Interviewer: The target is a bacterial HTH arsR-type domain-containing protein.

Target sequence: MSPRKCVNLESSESTPVPDRSQDDAELARLAWAIAHPARVRILRLLLAQEACVCGDLVSQLDLAQSTVSQHLKILKESGLVVGEIDGVKTCYGVNPAALRRLRVLIAEF

Starting nanobody: EVQLVESGGGLVQPGGSLRLSCAASGFYFFIYPMSWVRQAPGKGLEWVATIGARSLSIYYVDSVKGRFTISRDNAKKSLYLQMNSLRAEDTAVYYCARLRADGKNPRSPEGIEHRGQGTLVTVSS

Predicted starting complex, target first:
């Protein structure tokens, strides 16, 4: 029977950890923004379109309008989603640069 | 402010090629479907090609299929039209157009919300 060996949280090796504090913060912000099933589903709905999505996210998500608005605010603040006014409605789309950045940051692991 | 600036027009012989470019600014380019439309001398606007926001839906008017290729680079906020095997009837001012955000009327001038000043393409011997 081999006992479970605890990994020393402080490295006993002399190899320094690269300073990635800016990338780590950016990854945390982007990952936090997608860390809810409703927000993942919003992203999928927006990515299914070849145009900006106006209006009717509420009907497709089976959620209260105030809840959808809170999720959209989180996604917009992260940079994953943008909104533009189209007449009296706001139309939404996914920012492909932000999605690409998230993929790159995760791939560094 | 929405701005669309076309370039790459010029004089070319029949059978020749040109590549048109359109630089977009003042809006989130990557969420809008885009089109090329053209206006021949003394004629109305004719729809030429449309590309969806993610380049997954692409349409051409029949007279240019196989000769023209629409493309976009969302990172550079640019729209392109590669024109090969040009004919005299392709002579027109070509406009870069931003379509309705909802993508309705993607194959006609009625779907246009904004267009640029145009670039002249002349196909002549």
């Amino acid at each position: 029977m081999s006992p479970r060996k605890c990994v020393n949280l402080e490295s006993s090796e002399s190899t320094p950890v690269p300073d990635r504090s800016q990338d780590d913060a950016e990854l945390a912000r982007l990952a936090w923004a997608i860390a809810h099933p409703a927000r993942v589903r919003i992203l999928r709905l927006l990515l299914a379109q070849e145009a900006c999505v106006c209006g009717d996210l509420v009907s497709q998500l089976d959620l209260a309008q105030s809840t959808v608005s809170q999720h959209l605010k989180i996604l917009k603040e992260s940079g994953l989603v943008v909104g533009e006014i189209d007449g009296v409605k706001t139309c939404y789309g996914v920012n492909p640069a932000a999605l690409r950045r998230l993929r790159v940051l995760i791939a560094e692991f | 402010e929405v701005q669309l600036v076309e370039s790459g027009g010029g004089l070319v012989q029949p059978g020749g090629s040109l590549r048109l470019s359109c630089a977009a600014s003042g809006f989130y380019f990557f969420i809008y479907p885009m089109s090329w439309v053209r206006q021949a001398p003394g004629k109305g606007l004719e729809w030429v090609a449309t590309i969806g926001a993610r380049s997954l839906s692409i349409y051409y008017v029949d007279s240019v299929k196989g000769r023209f290729t629409i493309s976009r680079d969302n990172a550079k906020k640019s729209l392109y039209l590669q024109m090969n095997s040009l004919r005299a009837e392709d002579t027109a001012v070509y406009y870069c157009a931003r379509l309705r955000a909802d993508g309705k009327n993607p194959r006609s001038p009625e779907g246009i919300e904004h267009r640029g000043q145009g670039t002249l393409v002349t196909v002549s011997s």

Designer: All structures and binding effects here come from computation, not measurement.

Interviewer: The first trial is L56N, numbering sequentially along each chain. In the binder's CDR2, Leu56 rests against target Glu50 and hydrogen bonds to it through the backbone. What happens?

Designer: Predicted binding is reduced. The variant has no reliable pose, so I can only infer that the polar asparagine replaces leucine's packing poorly.

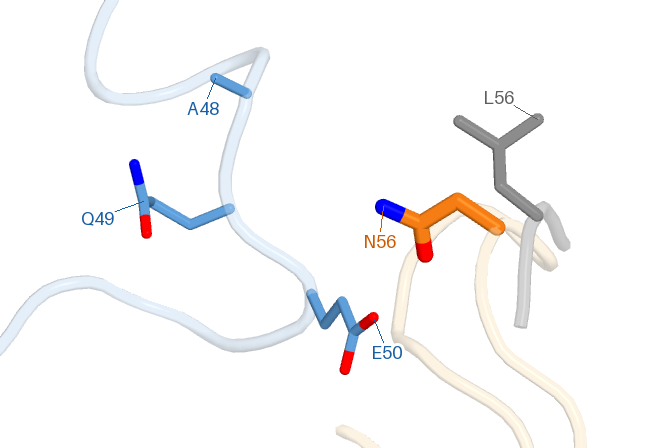
L56N near target Ala48, Gln49 and Glu50, with the old side chain gray, the new one orange and target residues blue. The close-ups each come from a single predicted structure, whose polar contacts are dashed; the text goes by what most predictions agree on, which may be fewer bonds.

Interviewer: In CDR1, Phe30 lies against target Val82, Val94, Asn95 and Pro96. How does F30W fare?

Designer: It is less likely to bind, by the model. Its contacts are uncertain, but tryptophan's double ring may be too bulky for this largely nonpolar patch.

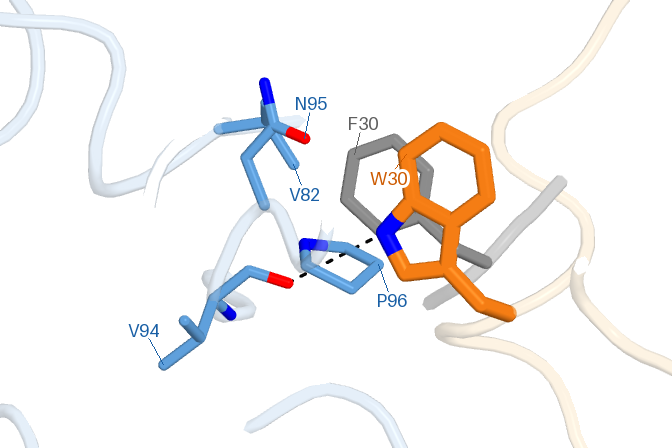
F30W with target Val82, Val94, Asn95 and Pro96.

Interviewer: Neighbouring Ile31 touches target Cys52, Val82, Glu84 and Gly93, and its backbone hydrogen bonds to that of Cys52. What about I31N?

Designer: The predicted effect is strongly negative. No dependable pose emerges, though a polar amide probably cannot fill a site suited to a branched hydrocarbon.

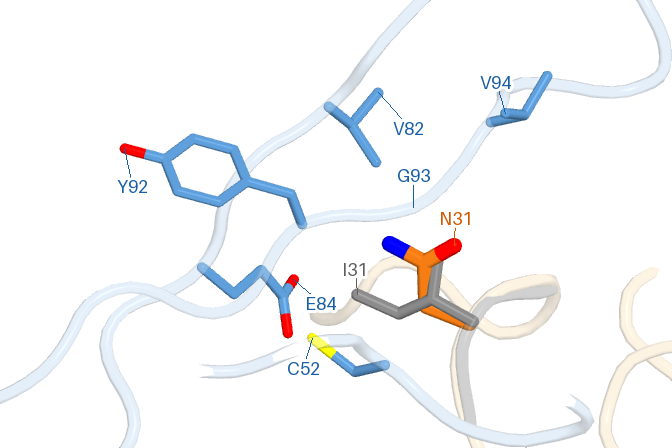
I31N overlaid on the earlier design's pose, with target Cys52, Val82, Glu84 and Gly93.

Interviewer: And A101I, in CDR3? Ala101 sits against target Asp86 and Cys91 and shares a backbone hydrogen bond with Cys52.

Designer: Predicted binding is reduced. The isoleucine cannot be placed with confidence; with the backbones so close, it may lack room.

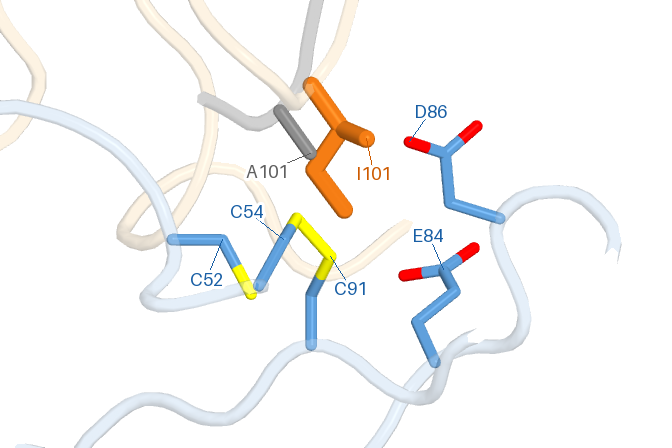
A101I with target Cys52, Cys54, Glu84, Asp86 and Cys91.

Interviewer: Phe27, in CDR1, only grazes target Glu84. What does F27L do?

Designer: The predicted effect is negative, and the pose is uncertain. So faint a contact doesn't explain the loss. The starting nanobody remains the best design so far.

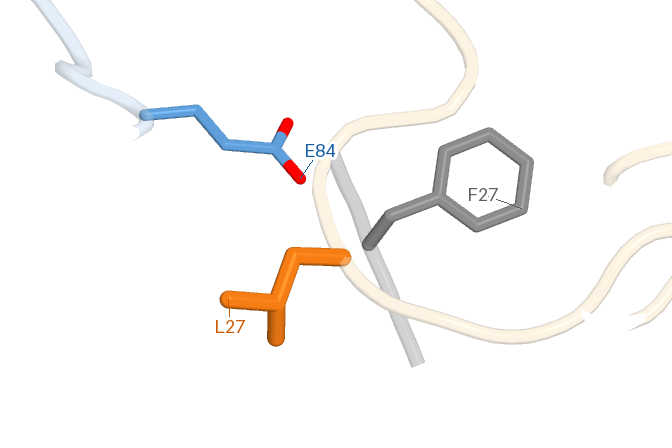
F27L beside target Glu84.

Interviewer: Tyr32, also in CDR1, leans on target Glu84 and hydrogen bonds to it. What comes of Y32W?

Designer: Predicted binding is improved, and this mutation is carried forward. Trp32 keeps both interactions and also reaches target Cys52 and Asp86. Its broader ring appears to outweigh two losses: binder Phe30 leaves target Val94, and binder Ala101 loses its backbone bond to Cys52.

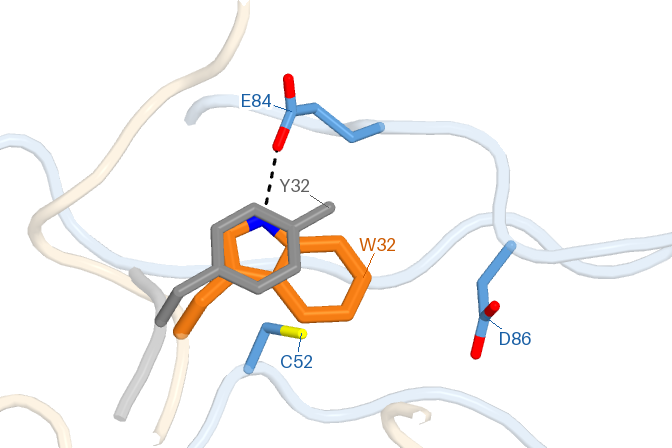
Y32W with target Cys52, Glu84 and Asp86.

Interviewer: In that loop, Tyr28 covers target Val82 and Glu84, with a hydrogen bond from its backbone to Glu84. What if Y28F removes the hydroxyl?

Designer: Predicted binding is essentially unchanged, so tyrosine stays. Phenylalanine makes the same contacts, suggesting that the hydroxyl contributes little.

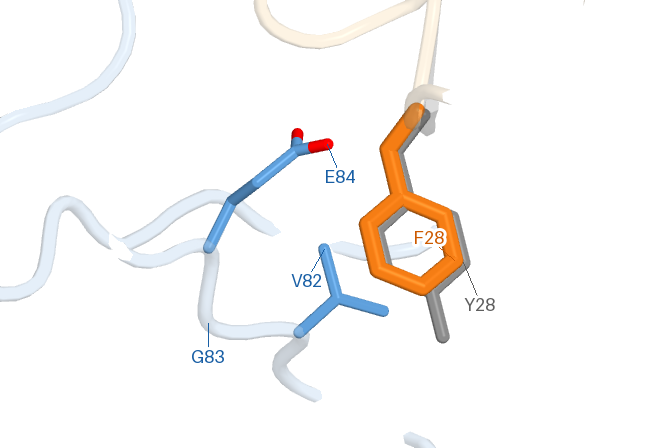
Y28F with target Val82, Gly83 and Glu84.

Interviewer: F27Y adds a hydroxyl to the binder ring that brushes target Glu84. Does that matter?

Designer: The predicted effect is about neutral, and the mutation is not kept. Tyrosine also just skims Glu84, apparently finding no new partner.

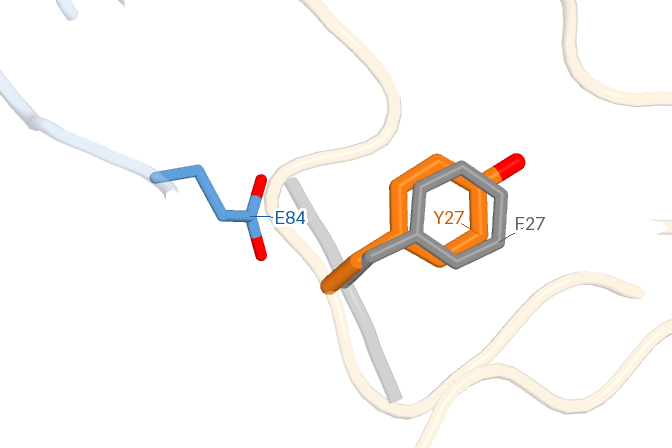
F27Y beside target Glu84.

Interviewer: How about Y28S, replacing the binder ring that lies over target Val82 and Glu84?

Designer: By the model, that variant is less likely to bind. Serine keeps the backbone bond and adds another hydrogen bond to Glu84, but the ring's packing is gone. Nearby, binder Ile31 gains packing against Glu84 while Trp32 loses it. The ring seems worth more than an extra polar contact.

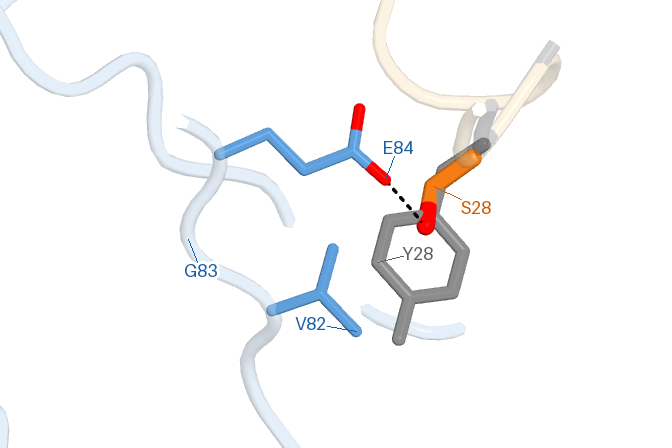
Y28S with target Val82, Gly83 and Glu84.

Interviewer: F27M puts a flexible chain where the binder's phenylalanine lightly meets target Glu84. What follows?

Designer: Predicted binding is about unchanged, and Phe27 stays. Methionine's contact is just as marginal. A ring seems unnecessary here; leucine's earlier result might reflect its branched shape, or the Tyr32 background of that trial.

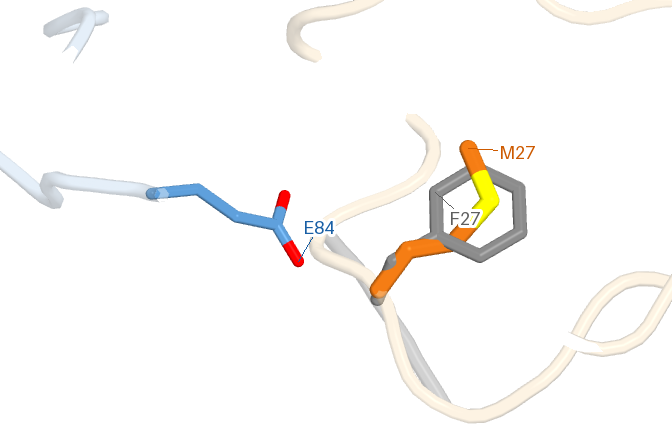
F27M beside target Glu84.

Interviewer: Pro33, in CDR1, contacts target Ala51. What is the effect of P33M?

Designer: The predicted effect is positive, so the best design so far now carries Y32W/P33M. Met33 lies against target Glu50 instead. Its longer chain may help seat the residue that CDR2 grips, although removing proline's backbone constraint could also contribute.

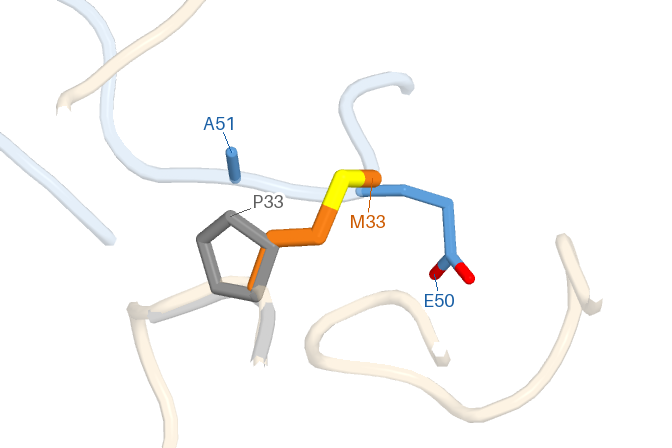
P33M with target Glu50 and Ala51.

Interviewer: Binder Trp32 spans target Cys52, Glu84 and Asp86, hydrogen bonding to Glu84. Where does W32S lead?

Designer: Predicted binding is greatly reduced. Serine makes no lasting contact with the target. Binder Arg98 gains a salt bridge to Glu84, but that apparently cannot replace the large ring's packing and hydrogen bond.

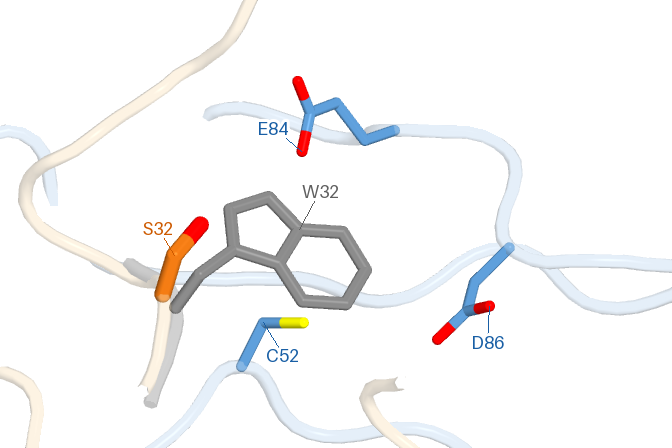
W32S with target Cys52, Glu84 and Asp86.

Interviewer: The binder's Gly52, in CDR2, scarcely reaches target Glu50. What happens with G52S?

Designer: The design is far less likely to bind, by the model. Serine now presses on Glu50, and the backbones of binder Arg54, Ser55 and Leu56 all lose their hydrogen bonds to that glutamate. Binder Ser57 gains a bond to it, and Met33 touches target Ala51. Even a small side chain probably disturbs the way this loop cradles Glu50.

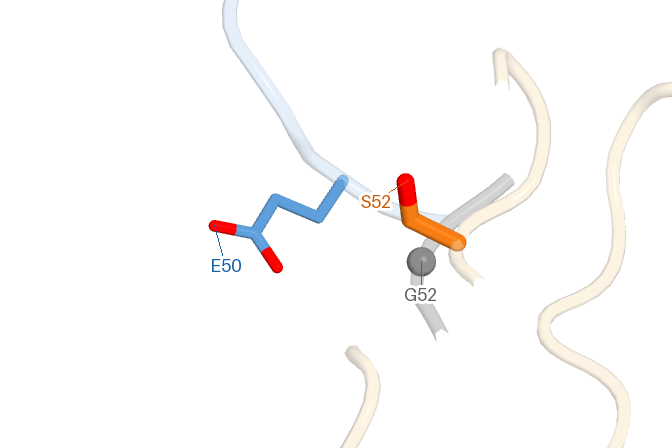
G52S beside target Glu50.

Interviewer: Y28R puts a positive charge where the binder's tyrosine meets target Val82 and Glu84. How does it compare?

Designer: The predicted effect is large and negative. Arginine retains the Val82 contact and the backbone bond to Glu84, and adds a hydrogen bond to the backbone of target Gly83. However, it neither packs against Glu84 nor forms a salt bridge. As with serine, the missing flat ring is a plausible cause.

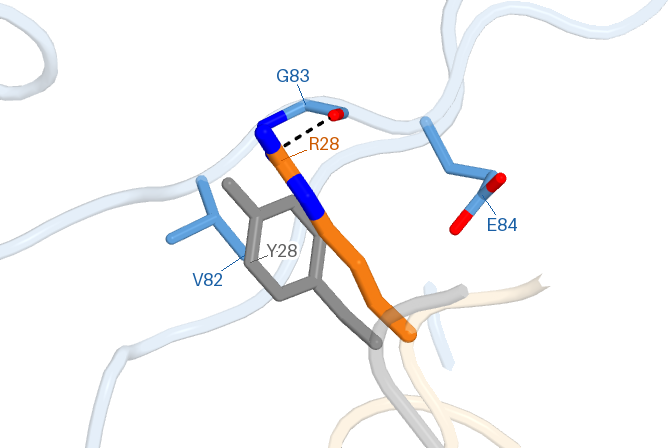
Y28R with target Val82, Gly83 and Glu84.

Interviewer: And W32F, with a different aromatic replacing the binder's tryptophan against target Cys52, Glu84 and Asp86?

Designer: Predicted binding is reduced. Phenylalanine touches target Cys52, Glu84 and Cys91, and binder Met33 picks up target Ala51, but the Asp86 contact and Glu84 hydrogen bond disappear. Of the residues tried here, tryptophan alone combines a double ring with a hydrogen bond donor, which may explain its advantage.

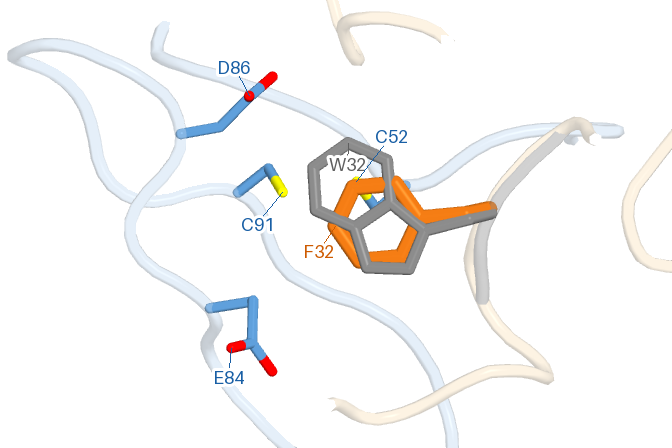
W32F with target Cys52, Glu84, Asp86 and Cys91.

Interviewer: Binder Phe30 currently rests on target Val82, Asn95 and Pro96. What does F30V give?

Designer: A variant much less likely to bind, by the model. Valine reaches only Pro96, and new contacts from binder Asp102 to target Cys52 and Cys54 do not compensate. With tryptophan also disfavored, this patch seems to select for size as well as hydrophobicity.

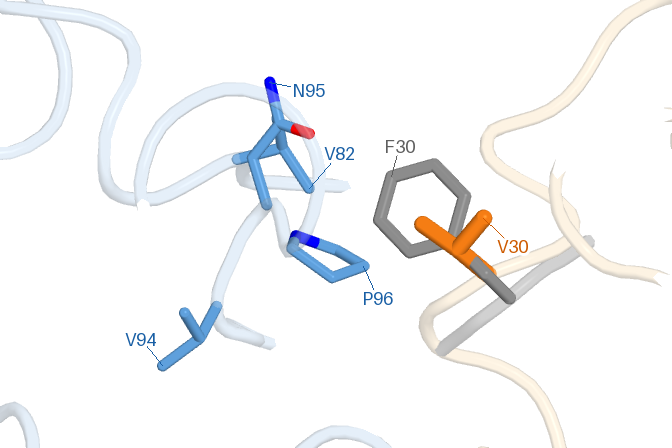
F30V with target Val82, Val94, Asn95 and Pro96.

Interviewer: In CDR3, Arg98 makes only glancing contact with target Glu84 and Ile85. What about R98I?

Designer: The predicted effect is negative, so arginine stays. Isoleucine has no persistent target contact, while binder Met33 gains one with target Ala51. The contacts explain little, but losing a positive charge near an acidic surface may matter.

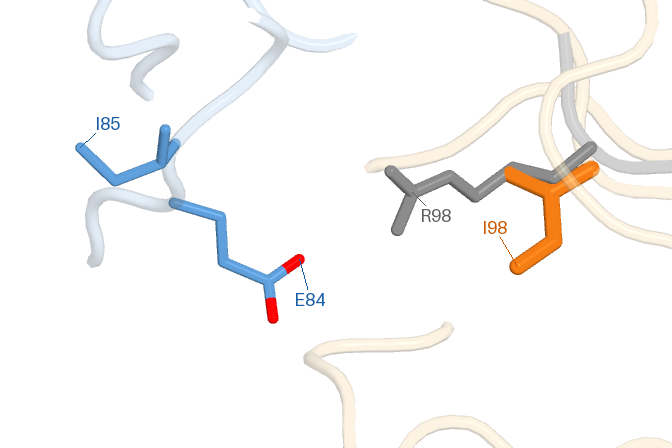
R98I with target Glu84 and Ile85.

Interviewer: Glu113, also in CDR3, sits close to target Asp86, another acidic residue. How does E113N turn out?

Designer: Predicted binding is improved, and the mutation is kept. Asn113 hydrogen bonds to Asp86, probably turning a repulsion into an attraction. Binder Asp102 also gains hydrogen bonds to the backbones of target Cys52 and Cys54 and packs against the latter, while binder Trp32 loses its packing on target Glu84.

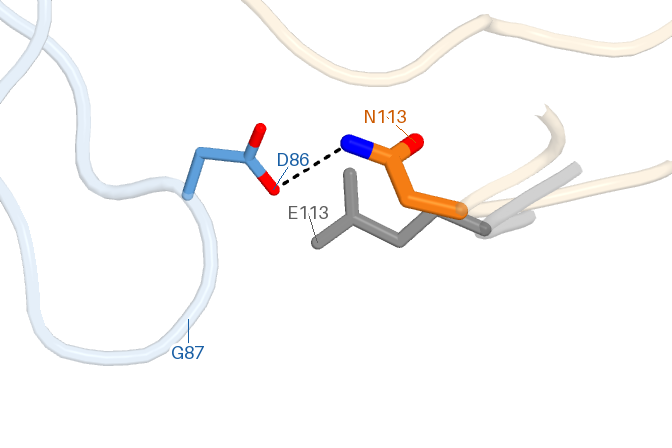
E113N with target Asp86 and Gly87.

Interviewer: Which design is best overall?

Designer: The one carrying Y32W/P33M/E113N. Its predicted binding is greatly improved over the start, and its interface is modelled with confidence.

Final sequence: EVQLVESGGGLVQPGGSLRLSCAASGFYFFIWMMSWVRQAPGKGLEWVATIGARSLSIYYVDSVKGRFTISRDNAKKSLYLQMNSLRAEDTAVYYCARLRADGKNPRSPEGINHRGQGTLVTVSS

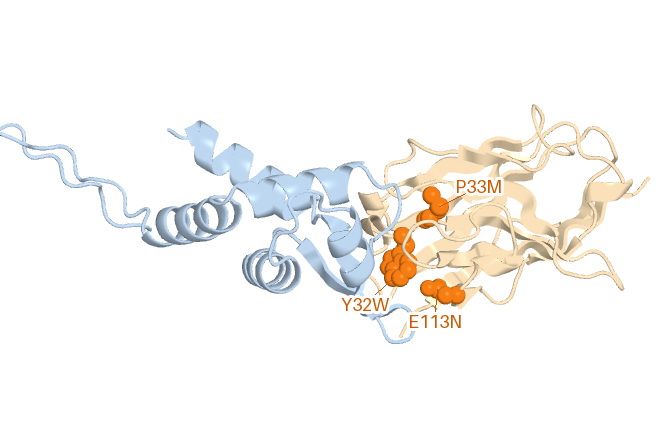
The final complex, with the target pale blue, the binder pale orange and the Y32W/P33M/E113N side chains as orange spheres.

Interviewer: What does this target want from a binder?

Designer: The predictions favor a CDR1 that spreads well-fitted nonpolar side chains over target Cys52, Val82, Glu84 and Pro96. On the binder, that means tyrosine or phenylalanine at 28, phenylalanine at 30, isoleucine at 31 and tryptophan at 32. Position 27 is more tolerant, accepting phenylalanine, tyrosine or methionine.

Around target Glu50, they favor binder Met33, Leu56 and a cradle of CDR2 backbone hydrogen bonds, with Gly52 apparently leaving the necessary room. In CDR3, they favor a small Ala101, a positive Arg98 and a neutral hydrogen bonding partner for target Asp86 at 113.

They weigh against losing the binder's rings at 28, 30 or 32, adding bulk at 30, 52 or 101, putting leucine at 27 or asparagine at 31 or 56, and leaving an acidic side chain facing target Asp86.